The target was an HTH arsR-type domain-containing protein.

Target sequence: MELEQRVAELERRLTALERQDRESPRLGDGDFWALNGLKQQLADVGEAAADGGVLFTGAVRLPTGEQYEWQYGALTGALLEEEGTGDEERPDDASATADSLAALGHPVRLRLLREILGGRRTAAELAALDAVGTTGQIYHHLRQLTGAGWLHTAGRGRYEVSAARVVPLLVVLAAARP

Starting minibinder: MRRVRLSEIPNLEGPQLLRVRRPEDGRVYNILQDPDGEVAFATINGDPDELSDDPEVIAAARRVLR

Backbone model:
């Protein structure tokens, strides 16, 4: 009687340990629904996804009341490939991602992007903020963000983040935190 | 006019899926963009899981993305 109860308890404990060993050691599978969903999608692709991939998604409501939902996934191999393995490409095509990221690499420009997402869309509204510089410096920053494709002009001095770039921008801001 | 269901779209290495709702518009846009940023399929207030390349819908979707 007592021996059989102890054996059953040890068997339950061993099963739990063996399940833990067979499942990913990184984290408990039930706690990471998004990661587990990605793993299923990668498995469905097969050998082409042997090196894994990333998936980005967002469901956002801005202070303006605008709503954006976005999803994009890419395989590790595709992200690690260099653009322009050919030789006729412009030098800047190979650096387009770097230029886009470099435009975000300034605290004032990040501040301006956050304020624009929050509804301050004109240079005059942005110039009323403290610690953002002179009106001329603000126009310089807005031009750099526009040239890199983060902003577009909506007429008569208004600036907006394009609908397709709202969630991607938020993903970059979240991921770039040290 | 062609139609596509979202269940037929690859989740990895596929087009980007975007849904937009703006308060002033009162419409819901469902948009698939190919990798170069072109709008390939869309719907407005329709079945969010079945999109088309109807030229008028595509043009409206492009205006939203500008």

Every structure and every outcome here came from computational prediction, and none was measured.

## Round 1: E13P and Q33M

E13P and Q33M on the binder left predicted binding level with the starting design, which remained our reference, the best design so far. Proline has no backbone NH to donate, and loop position 13 lost its hydrogen bonds to target G73 and L75, though it still rested against L75. Binder G14 took over the backbone bond to G73, perhaps making up the difference. In strand 3, M33 made closer contact with target A164 than the glutamine had.

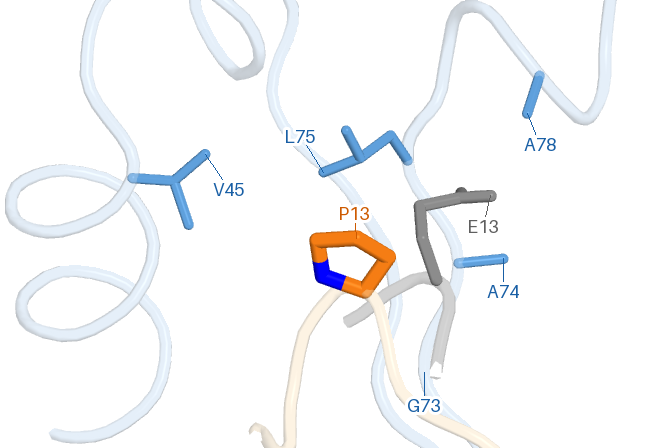
E13P near target G73, A74 and L75, with the old side chain in gray, the new one in orange and target residues in blue. Each close-up shows one of several predicted models, with close polar atoms joined by dashes; a bond that most other predictions lack is treated as absent in the text.

## Round 2: L12K and L17F

The L12K, L17F variant was predicted to bind less tightly than the reference. Binder L12 had nestled against target Q41, L42, G73 and L75, while L17, in strand 2, paired its backbone with target Q71. The mutant could not be placed reliably on the target. A charge in that partly greasy niche may have been costly, but the phenylalanine could also have contributed.

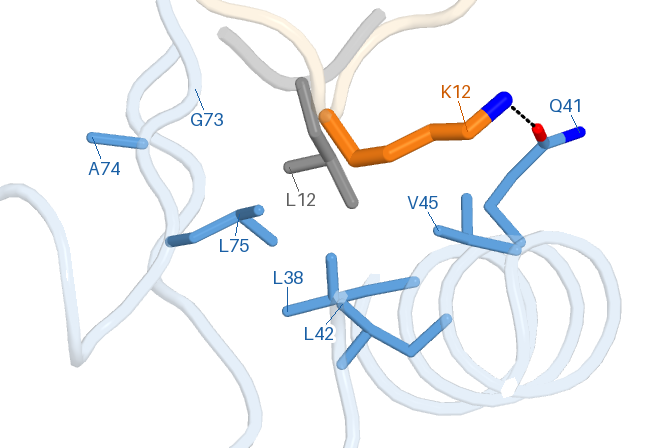
L12K among target L38, Q41, L42 and L75.

## Round 3: L18P and R21W

With L18P and R21W in place, the binder underperformed the reference in the prediction. Both positions lay in strand 2, which ran alongside a target strand. Binder L18 had touched target W70 and A164, and R21 had shared a backbone hydrogen bond with target Q67. No trustworthy complex emerged. Proline tends to disrupt strands, making it a natural suspect, although neither mutation was tested alone.

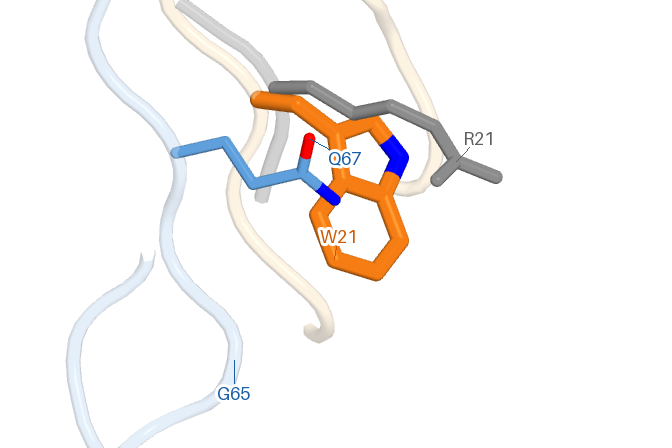
R21W beside target G65 and Q67.

## Round 4: Q16M and R21V

Relative to the reference, Q16M and R21V made an equivalent predicted binder, and neither was kept. M16 gave up the glutamine's hydrogen bond and packing with target W70 but stayed against Y72. V21 retained both the backbone bond and the packing with target Q67. Notice that backbone pairing can survive a very different side chain, particularly one as comfortable in a strand as valine.

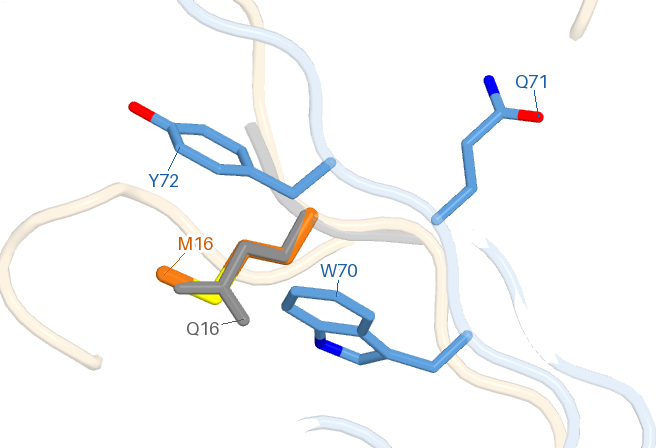
Q16M beside target W70, Q71 and Y72.

## Round 5: V20M

For the V20M variant, the computed strength of binding held steady, and the reference stood. The valine in strand 2 had leaned on target Y68, and the longer methionine reached A163 as well. Touching more of the target brought no clear benefit here.

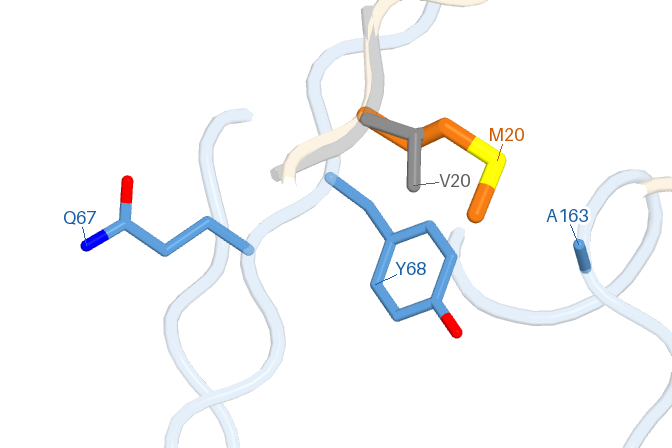
V20M near target Y68 and A163.

## Round 6: N11D

N11D on the binder sent predicted binding down from the reference. This loop asparagine had hydrogen-bonded to target Q41 and Q71, and with aspartate there the binder's placement became uncertain. The two residues have nearly the same shape, but aspartate is charged and its side chain lacks a hydrogen-bond donor. The target's glutamines therefore seemed to prefer a neutral amide.

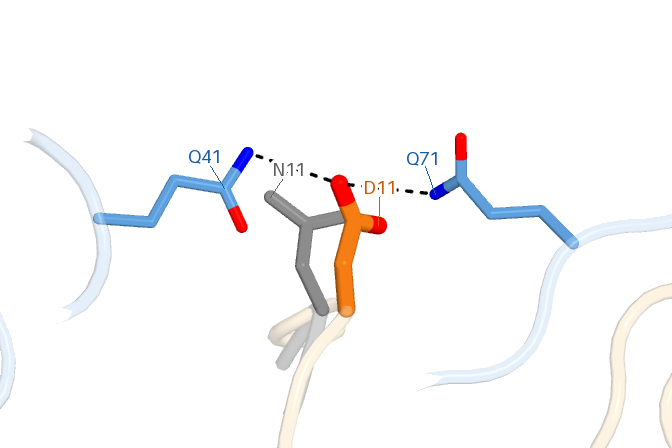
N11D with target Q41 and Q71.

## Round 7: L12Q and R22K

The variant carrying L12Q and R22K was expected to hold the target less tightly than the reference. Glutamine made the loop position facing target L42 and L75 polar, while lysine kept the positive charge with which R22 had formed a salt bridge to target E66. The modelled complex was too uncertain to reveal new contacts. As in round 2, losing the leucine was a plausible but unproven cause.

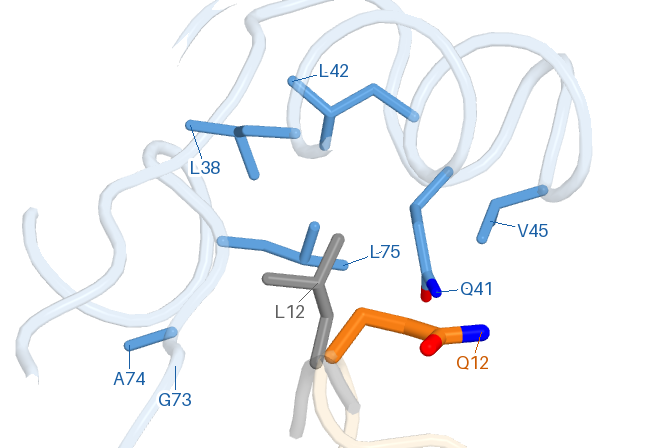
L12Q among target Q41, L42, G73 and L75.

## Round 8: P15F and L18F

Together, P15F and L18F made a far better predicted binder, which became the new reference. Loop residue P15 had made no lasting contact, and F15 only grazed target Q71, Y72 and G73. F18 met target W70 and A164 just as leucine had, though its broad aromatic ring may have fitted the tryptophan better.

The nearby loop contacts shifted too. Binder G14 replaced E13 as the backbone partner of target G73, E13 let go of target A74 and L75, and binder L12 reached target L38. This round alone could not divide the credit between the mutations.

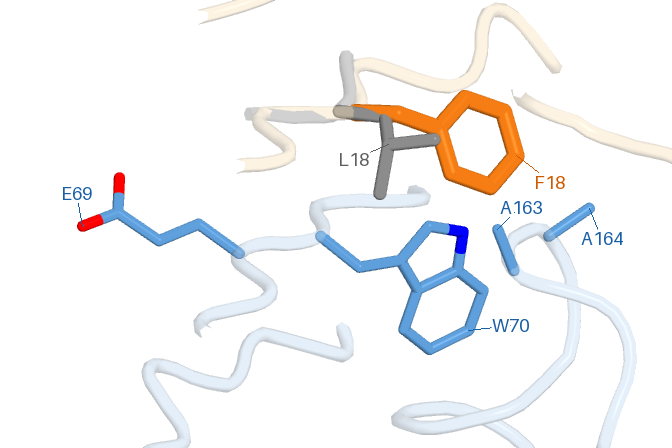
L18F near target W70, A163 and A164.

## Round 9: Q33M

With Q33M alone, the predicted strength of binding grew greatly, and the mutation joined the reference. Neither glutamine nor methionine at this strand 3 position touched the target consistently. Elsewhere, binder L65 gained packing against target A163, and binder N11 lost its hydrogen bond to target Q71. Those contacts did not explain so large a gain. Recall that Q33M had made no difference alongside E13P in the starting design, so its value apparently depended on the surrounding sequence.

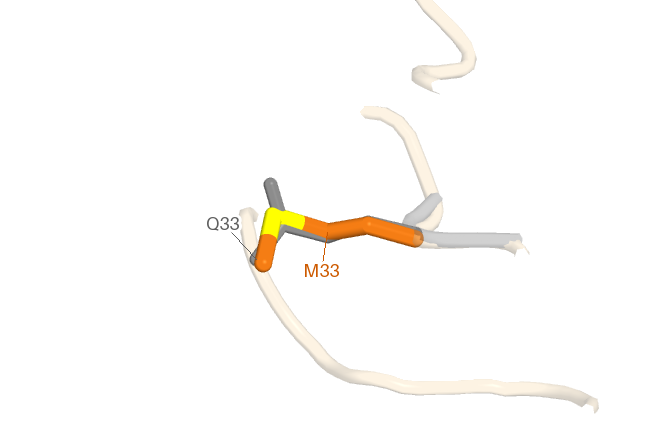
Q33M, with no target residue close enough to be drawn.

## Round 10: R21S and A40L

R21S and A40L left computed binding flat against the reference and were not carried forward. Serine lost the arginine's packing against target Q67 but preserved the backbone bond, again suggesting that the backbone mattered most at position 21. Position 40, in strand 4, had no stable target contact before or after. Binder N11 regained its bond to target Q71.

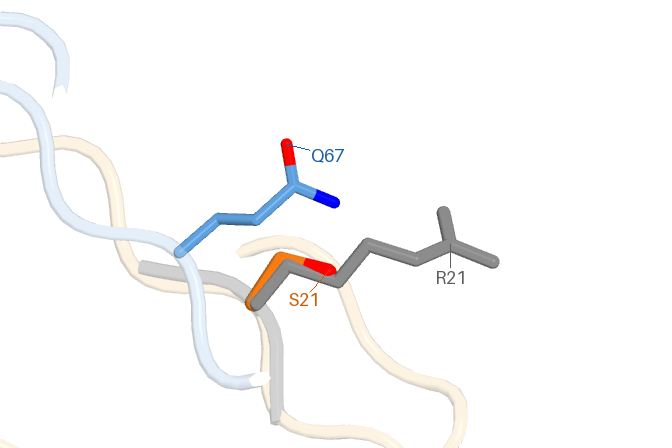
R21S beside target Q67.

## Round 11: S52L and V64T

The S52L, V64T variant was predicted to bind more tightly than the reference, and took its place. Position 52, in strand 5, made no persistent contact in either form, and position 64, in the helix, merely brushed target A163 throughout. Binder E24 no longer sat close to the similarly negative target E66. That may have eased some repulsion, but the contacts tied the gain to neither mutation directly.

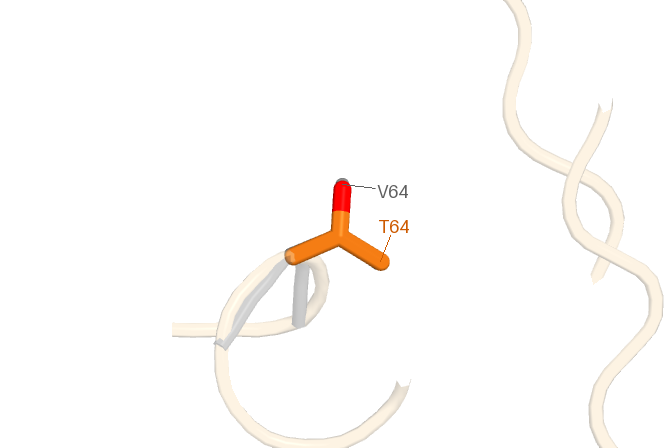
V64T, with no target residue near enough to appear.

## Round 12: E13D and G14S

With E13D and G14S in place, predicted binding fell short of the reference. Loop position 13 only skimmed target G73, whichever acid it carried. S14 kept the backbone bond to G73 and even added contact with target Y72, so the contacts offered no clear explanation. One possibility is that the loop needed a backbone shape that glycine adopts more easily.

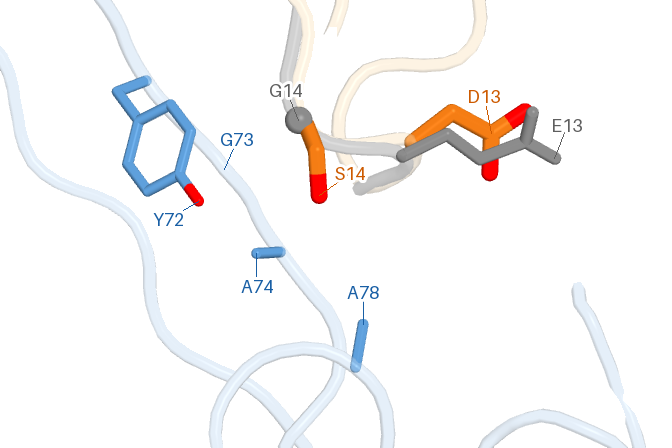
G14S and E13D near target Y72, G73 and A74.

## Round 13: R19T and L65W

Compared with the reference, R19T and L65W made a far poorer predicted binder. In strand 2, threonine still paired with target E69 and formed another hydrogen bond to it, but the arginine's salt bridge was gone. In the helix, L65 had packed against target A163 and A164 and bonded to their backbones, whereas bulky W65 kept only the packing with A164. Binder E24 also returned to the vicinity of target E66. Either mutation could have driven the loss.

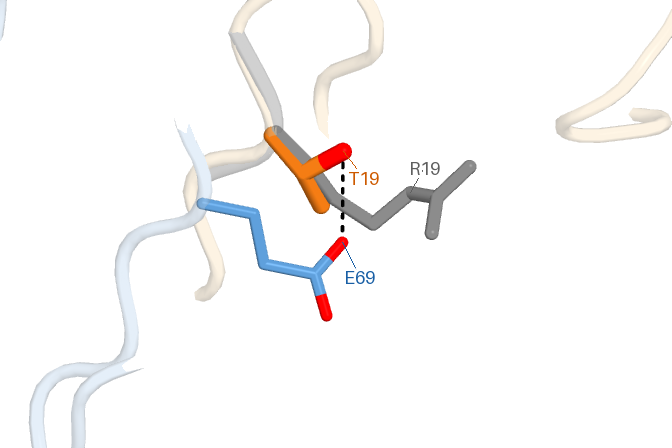
R19T beside target E69.

## Round 14: S7P and L17A

For the S7P, L17A variant, the modelled strength of binding shrank sharply. Loop position 7 went from no regular contact to a faint touch on target Q71, and A17 maintained its backbone bond to that residue. The losses appeared elsewhere: binder L12 and G14 lost their backbone bonds to target L75 and G73, respectively, and binder R22 stopped packing against target E66. Perhaps the proline or the missing leucine bulk unsettled the binding loop.

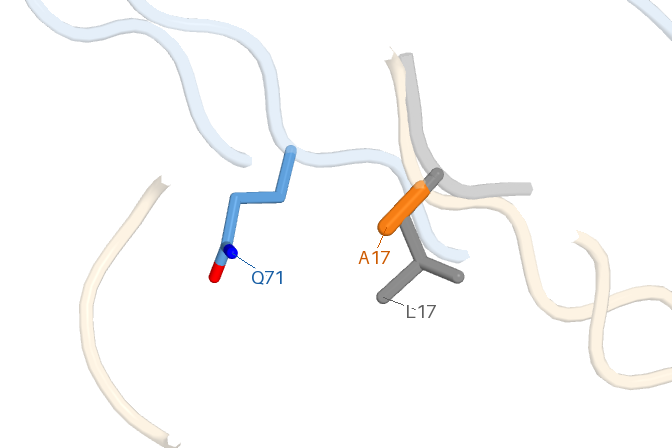
L17A beside target Q71.

## Round 15: G14S and F18L

G14S and F18L on the binder took predicted binding far below the reference. S14 kept its backbone bond to target G73 and added packing and a hydrogen bond with Y72. L18 still touched target W70 and A164, but binder L65 lost its backbone bond to A164, and binder E24 approached target E66. Removing the aromatic ring may have hurt, although G14S had also featured in the decline in round 12.

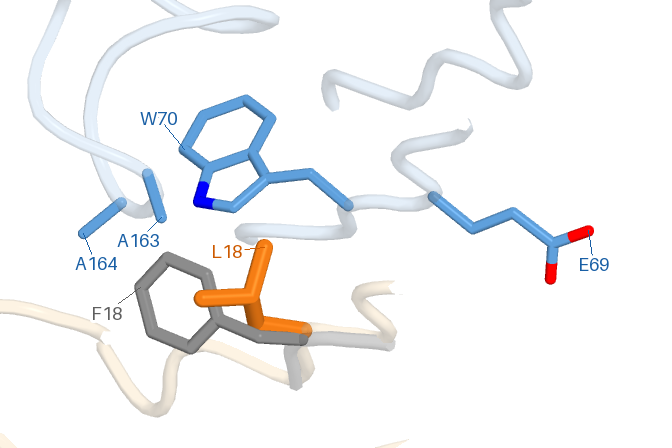
F18L near target W70, A163 and A164.

## Round 16: F18A

The F18A variant was computed to bind much less tightly than the reference. Alanine still touched target W70 but could no longer reach A164. Binder M33 now lay against W70, evidently without making up for the ring, and binder R22 lost its packing with target E66. Because this mutation came alone, we could attribute the drop to position 18, where a large side chain probably filled the space between W70 and A164.

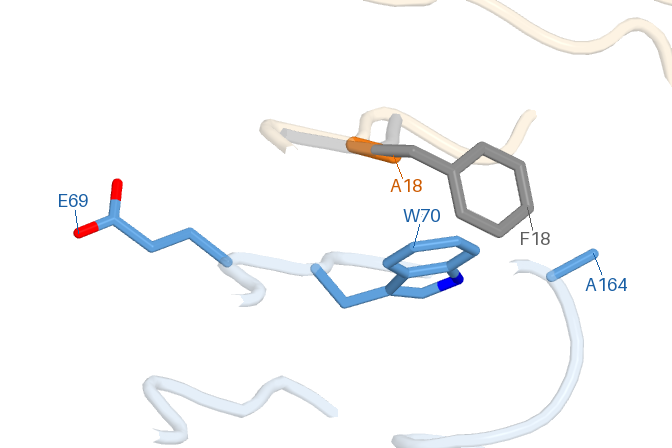
F18A with target E69, W70 and A164.

## Round 17: F18L and V57A

Carrying F18L and V57A, the binder trailed the reference by a wide margin in the prediction. Helix position 57 had no sustained target contact either way. L18 retained target W70 and A164 as neighbors, yet binder L65 again lost its backbone bond to A164, and binder E24 again neared target E66. A new salt bridge from binder R22 to target E160 did not rescue the design. The echo of round 15 suggested that leucine was a poor substitute for the ring, though F18L was never tested alone.

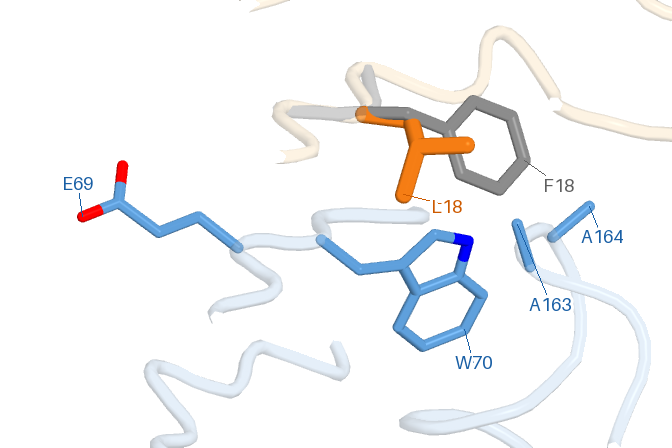
F18L beside target E69, W70, A163 and A164.

## Round 18: L12N and V39D

Relative to the reference, L12N and V39D produced a much weaker predicted binder. N12 still touched target L42 and L75, but lost the leucine's packing with L38, Q41 and G73 and its backbone bond to L75. Binder N11 gained a backbone bond to target G73, while binder L65 lost packing with target A163. Loop position 39 did not engage the target in either form. The result fitted a need for hydrophobic bulk at position 12, though an indirect effect of D39 remained possible.

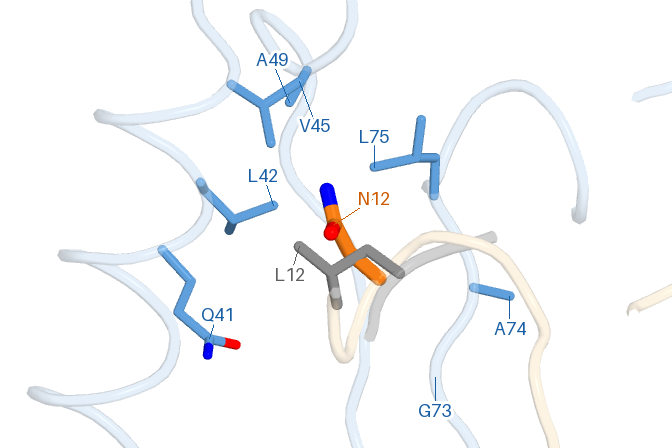
L12N among target Q41, L42, G73 and L75.

## What this target wanted

The best design was the reference from round 11, carrying P15F, L18F, Q33M, S52L and V64T. It was predicted to bind far better than the start, and its interface was modelled with confidence.

Final sequence: MRRVRLSEIPNLEGFQLFRVRRPEDGRVYNILMDPDGEVAFATINGDPDELLDDPEVIAAARRTLR

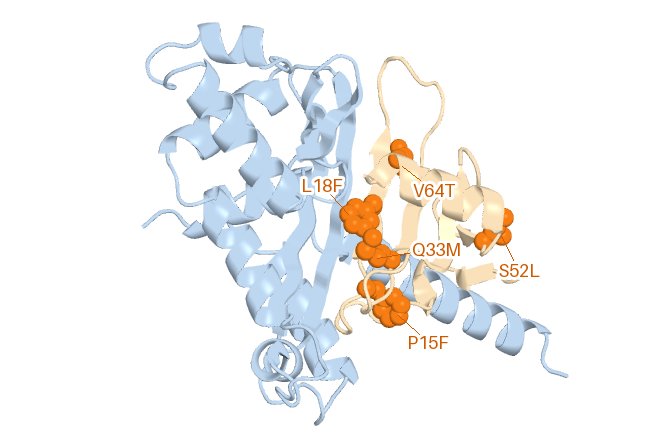
The whole final complex, with the target in pale blue, the binder in pale orange and side chains that differ from the start as orange spheres.

So what should we take away? The predictions favored a binder that laid its strand alongside the target's, with L17, R19 and R21 bonding through the backbone to target Q71, E69 and Q67. Binder G14 and L12 extended that pairing to target G73 and L75.

Among side chains, the clearest preferences were an aromatic residue at position 18, against target W70 and A164, and a neutral amide at 11, facing target Q41 and Q71. Methionine at 33 helped greatly once F15 and F18 were present, for reasons the contacts left open. Paired mutations gave more tentative support for a hydrophobic leucine at 12, glycine at 14, leucine at 17, a positive arginine at 19 opposite target E69, and leucine at 65 against target A163 and A164. Positions 16, 20 and 21 tolerated some variation.

The predictions argued against a smaller residue at 18 or an acid at 11 and, less conclusively, against polar or charged residues at 12, proline within the pairing strand, and extra bulk at 65.